The target is a (2Fe-2S) ferredoxin domain-containing protein from Micromonosporaceae, possibly a single domain of a longer chain.

Target sequence: MTDAPPPDVPAVLVCRGCCCGTVAKHPDTDHEAHLARLHRAQEAGELTVRVTDCLNNCDNSNTVVVRPSTAGRRLGGRVTWFGEVLDTGLVEELVSWTAAGGPGAARLPARLADRRQEAPSDRTVAPGE

The binder is a 124-residue nanobody, numbered sequentially along the chain rather than by an antibody scheme.

Starting sequence: QVQLVESGGGLVQPGGSLRLSCAASGFTSSDYSMGWFRQDPGKEREFVAALSWSSGSTAYADSVKGRFTISRDNAKNTLYLQMNNPKPEDTAVYYCARSLFDSVDDDVDEYRYWGQGTQVTVSS

Computed backbone of the complex, before any changes:
């Protein structure tokens, strides 16, 4: 039916493994509403969203990672990690930022910038547990 | 916990062939890409090839197109790099890597998990 090329928009990776998205750790966060909001933004063509298992960032749950669009990367945008994305306002700001172009193409709002972090190190993975 | 272990490196003569393997464990989904990078001492890691695990789509650096082939064995969770007609400039430590996202990409920042590396030396 449709054969349109995929839109050039930022990609959002949402952690829903280990501690991320759990009522046990974050009982005051409406985890399903946050995910539903991101899916609505995907349906509107503003971003793509994928749920993933553990990203090994449990100290900073809930984790969201944003990859720049192709255009954003050409403007210097880089993969951006966010931790403690626990409030609906932050999810709305993330959607607005990605809809405006995301990394490289749009200015990161201050509240969202406060949640920005370095990617966690993978050197601590213990073999053979 | 994702673990990547490279093997198959060694000394090879120009015009010969060598096959690198990357055994992967600790996977919790199949929505990712894997790739090979290489690095000389004191230099940045250079993209070699990548493969989407779900779709099988591939990408290659221009310097290796036509000579190297990336492939996979889903049953063994193993990624391969077949190195045909290697040249002295292909000498490097080769790293296996797994992406955060399921698209093939040449940007090192797209890759979250890395192996320890395996040395390939092409004699001159």

The site combines nonpolar strand residues of the target (A11, L13, V65, W81) with arginines on strands (R50, R67), a helix (R73) and a loop (R78). Loops around target L55 and P120 complete it. All structures and effects of sequence changes here are computed, not measured. The starting design is the first baseline, and substitutions are always in the binder.

## Mutant 1

Binding is evaluated for F101E+Y113N, and the pair is predicted to hurt it. In CDR3, F101 rests against target A11, L13, V65 and R67, while Y113 only grazes C54, L55 and D122. The mutant cannot be placed reliably. A charge on a mostly nonpolar patch is a plausible cause, though the two effects cannot be separated.

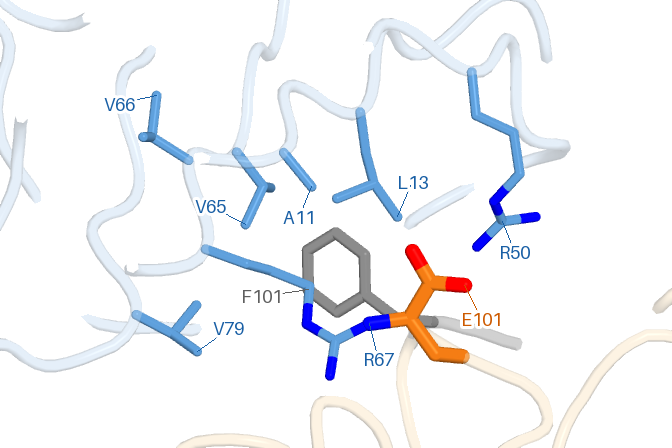
F101E beside target A11, L13, V65 and R67, with the old side chain gray, the new one orange and target residues blue. In every panel, a dashed line is a polar contact in that particular model; the text counts only contacts that most of the models share.

## Mutant 2

For D31E+F101Q, the model expects binding to fall. D31, in CDR1, lies against target R50 and shares a backbone hydrogen bond with it. The mutant's position is uncertain. Glutamate keeps the charge at 31, so the likelier problem is polar glutamine replacing the ring at 101.

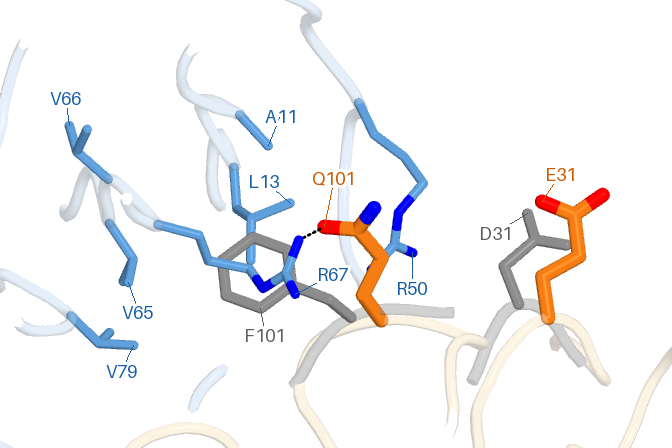
D31E+F101Q, shown with target A11, L13, R50, V65 and R67.

## Mutant 3

D102S leaves the predicted interaction about where it was. D102, in CDR3, only brushes target R50, so its charge may contribute little. That reading is tentative because the mutant has no dependable pose. The starting design remains the baseline.

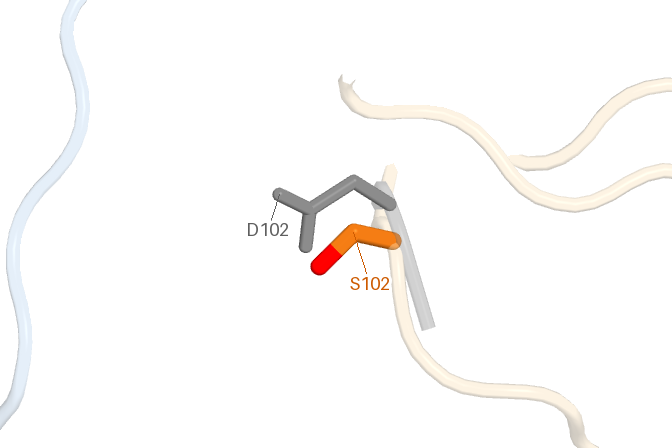
D102S, with no target residue near enough to draw.

## Mutant 4

Testing R112Y gives a predicted gain in binding. The CDR3 arginine lies against target W81, P120 and D122. With a shift in pose, tyrosine keeps W81 and P120, trades D122 for A119 and R123, and hydrogen-bonds to the target's L55 backbone. A ring may suit the tryptophan and proline surfaces while still offering a polar tip. R112Y enters the baseline.

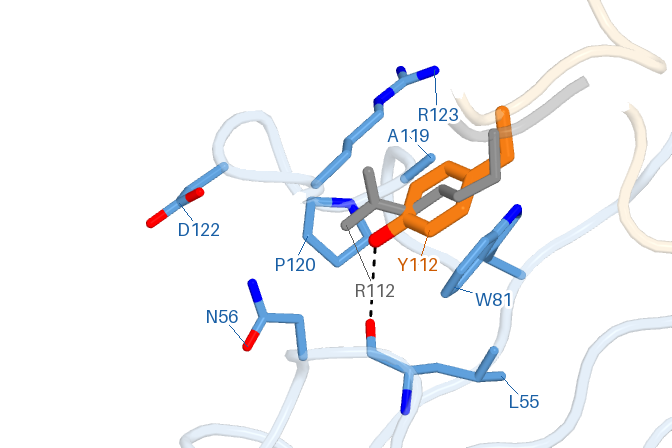
R112Y among target L55, W81, A119, P120 and R123.

## Mutant 5

For S103I+Y112R, binding is expected to hold. Isoleucine leans on target R67, which the CDR3 serine hardly reaches. The restored arginine contacts target W81, P120 and D122 and hydrogen-bonds to the L55 and P120 backbones, while binder D109 loses its salt bridge to target R78. Gains and losses may cancel, and the baseline keeps Y112.

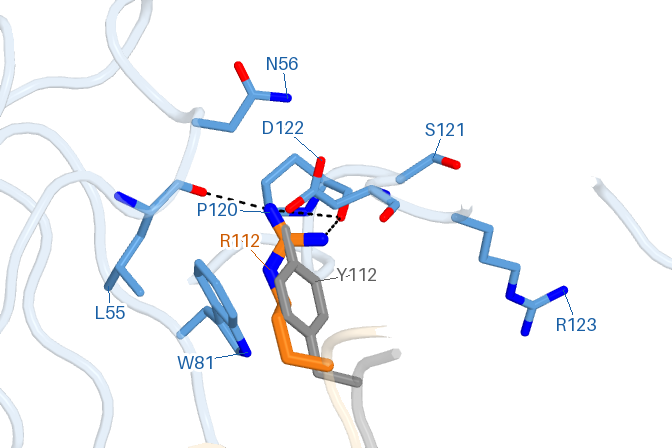
Y112R near target L55, W81, P120 and D122.

## Mutant 6

The thing to know about L100V+F101L is that it weakens the modelled interaction. L100, in CDR3, sits against target L13 and W81 and has a backbone hydrogen bond with R50. No reliable pose emerges for the mutant. Both replacements are nonpolar but smaller, suggesting that size or shape matters at one or both positions.

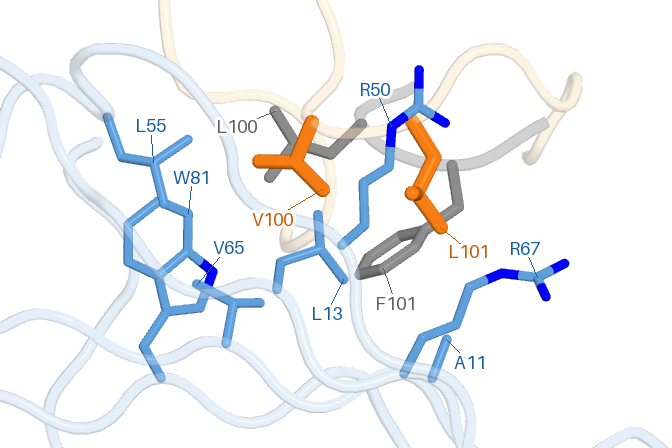
L100V+F101L facing target A11, L13, V65, R67 and W81.

## Mutant 7

Evaluated together, D31S+Y112R hurt predicted binding. D31 makes only slight contact with target R50 in this baseline, whereas Y112 is well engaged with W81 and the nearby loops. The mutant's contacts are uncertain. Losing tyrosine could explain the drop, although the same reversal is tolerated alongside S103I and D31S may contribute.

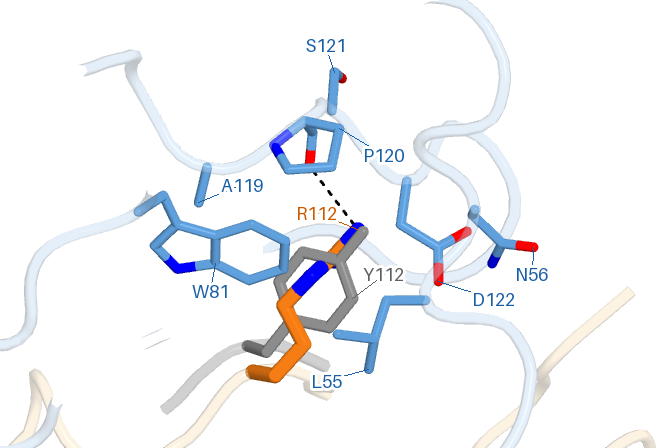
Y112R with target L55, W81, A119 and P120.

## Mutant 8

With Y112E+Y113Q, the model expects binding to fall. Y113 merely skims target R123, so the more obvious loss is the Y112 ring against target W81 and P120. Glutamate would cover these surfaces poorly, but the mutant has no trustworthy pose to support that inference.

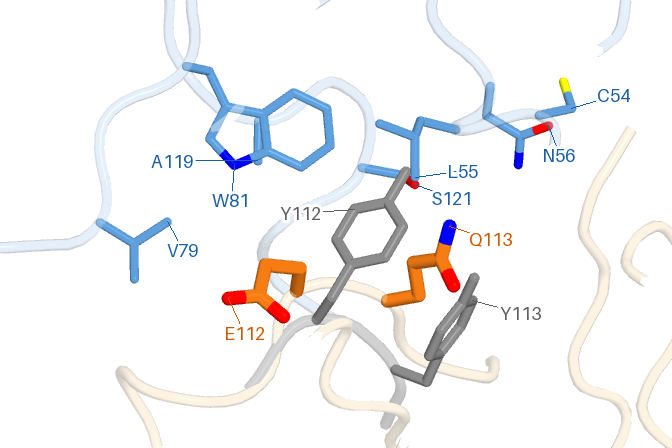
Y112E+Y113Q near target L55, W81 and A119.

## Mutant 9

V104P+D107E strengthens the predicted interaction. Neither valine nor proline at CDR3 position 104 makes lasting contact. D107 grazes target R73 and R78, and the longer glutamate settles against R73. Binder D109 moves its salt bridge from target R78 to R73, touches V79 and hydrogen-bonds to its backbone, while binder D105 loses its bridge to R73. Extra reach, a stiffer loop or both may be responsible. Both substitutions join the baseline.

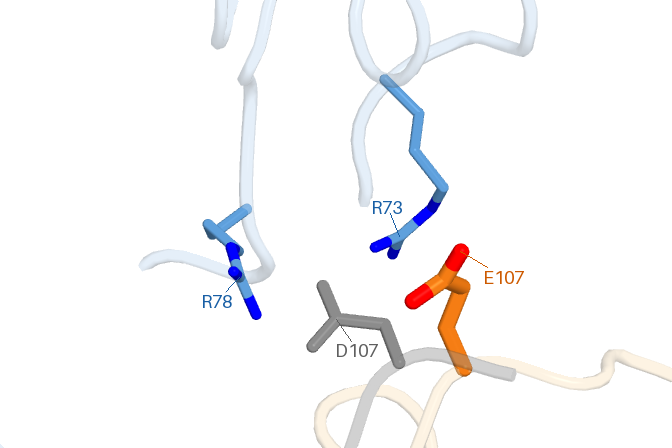
D107E beside target R73 and R78.

## Mutant 10

Evaluated alone, S103I neither helps nor hurts predicted binding. Isoleucine again rests on target R67 where serine scarcely touches, and binder L100 gains contact with target L55. The added packing is apparently not enough, and S103 stays.

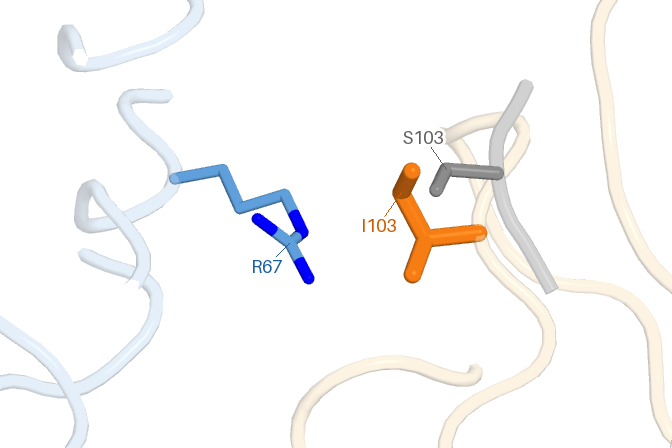
S103I next to target R67.

## Mutant 11

For F101I+D109T, the model expects binding to fall sharply. F101 contacts target L13 and R67, and D109 engages target R73, R78 and V79. The mutant cannot be positioned with confidence. Isoleucine lacks the flat ring and threonine cannot form the salt bridge, so two separate attachment points probably suffer at once.

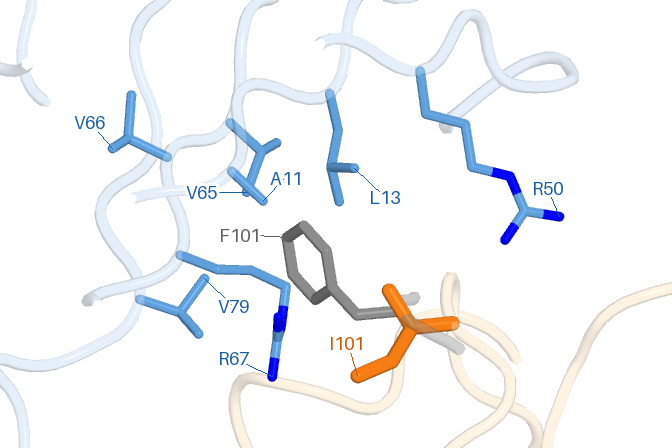
F101I facing target A11, L13, V65 and R67.

## Mutant 12

S103W leaves the modelled strength of the interaction much the same. Tryptophan extends well beyond serine, covering target R67, P6 and P7. Binder T58 and A59 reach target D3 and T2, and binder D31 regains its backbone hydrogen bond with target R50. However, binder D109 loses packing on target V79, and Y112 loses a backbone hydrogen bond with target R123. There seems to be room for bulk without net benefit, so the baseline stands.

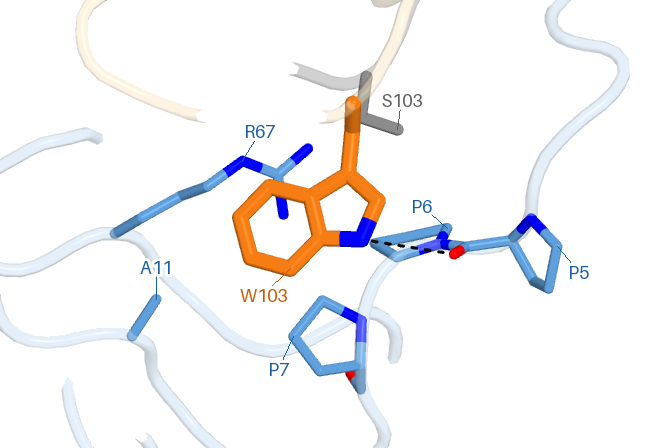
S103W with target P6, P7 and R67.

## Mutant 13

D31A comes out with no real effect on predicted binding. Aspartate lies against target R50, which alanine only just reaches. The acidic side chain therefore looks dispensable, shifting suspicion in mutants 2 and 7 toward their other substitutions. The baseline retains D31.

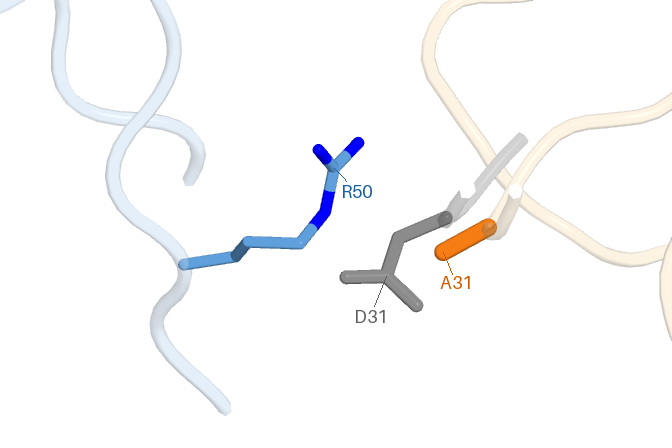
D31A beside target R50.

## Mutant 14

For D105N+Y111S, binding is expected to fall. In CDR3, the D105 salt bridge to target R67 gives way to an asparagine hydrogen bond with R73. Y111 brushes target R123, whereas serine meets V79 in a shifted pose. Binder S103, D106 and E110 gain contacts with target R67, R73 and A119, respectively. But binder D109 loses its bonds to target R73 and V79, and E110 no longer packs against R67. The lost charge pairing may outweigh the gains, though either substitution could drive the rearrangement.

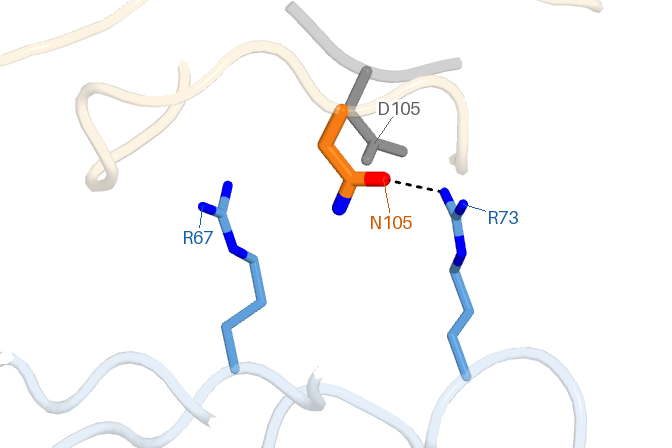
D105N near target R67 and R73.

## Mutant 15

The thing to know about S103I+D106P is that it strengthens the predicted interaction. Isoleucine makes firmer contact with target R67 than serine, while neither residue at CDR3 position 106 touches the target steadily. Binder D31 gains a backbone hydrogen bond with target R50, L100 reaches target L55, and D105 forms a salt bridge with target R73. Since S103I alone is neutral on this baseline, D106P appears to make the difference, at least alongside isoleucine, perhaps by restraining the loop. Both are kept.

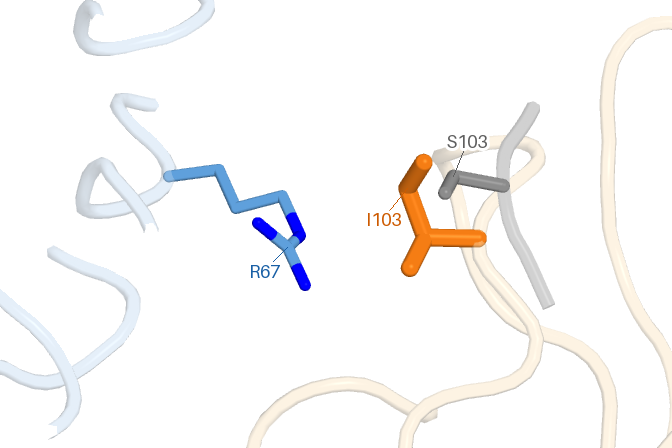
S103I against target R67.

## Final design

The best design overall is mutant 15, which carries S103I+V104P+D106P+D107E+R112Y relative to the start. Its predicted binding is far better than the starting design's, with moderate confidence in the modelled interface.

Final sequence: QVQLVESGGGLVQPGGSLRLSCAASGFTSSDYSMGWFRQDPGKEREFVAALSWSSGSTAYADSVKGRFTISRDNAKNTLYLQMNNPKPEDTAVYYCARSLFDIPDPEVDEYYYWGQGTQVTVSS

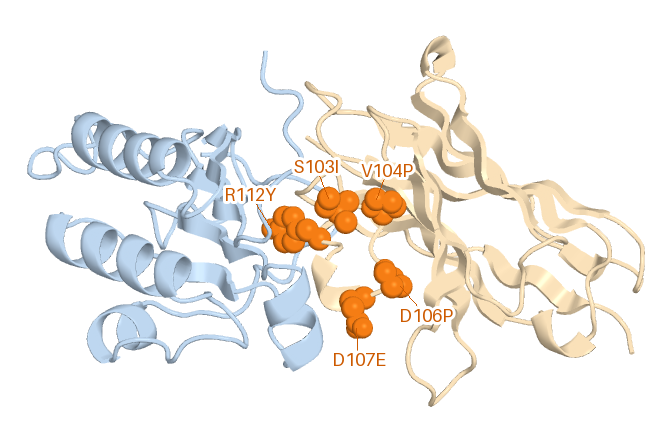
The final complex, with the target pale blue, the binder pale orange and side chains that differ from the start as orange spheres.

## What the target wants

The predictions favor an interface carried mainly by CDR3. Binder L100 and F101 supply large nonpolar side chains for target A11, L13, L55, V65 and W81. Every mutant replacing F101 has weaker predicted binding, although each also carries a second substitution. At binder position 112, tyrosine is preferred to arginine as a single change, packing against target W81, A119 and P120 and bonding to the L55 backbone.

Acidic side chains at binder positions 105, 107, 109 and 110 complement the target's R67, R73 and R78. Prolines at binder positions 104 and 106 appear in improved mutants without steady target contact, which suggests that loop shape matters too. Binder positions 31 and 103 tolerate change, as 102 may.

The predictions argue against shrinking the L100 and F101 pair, putting polar residues at 101 or an acid at 112, and neutralizing D105 or D109, though all these cautions rest on double mutants.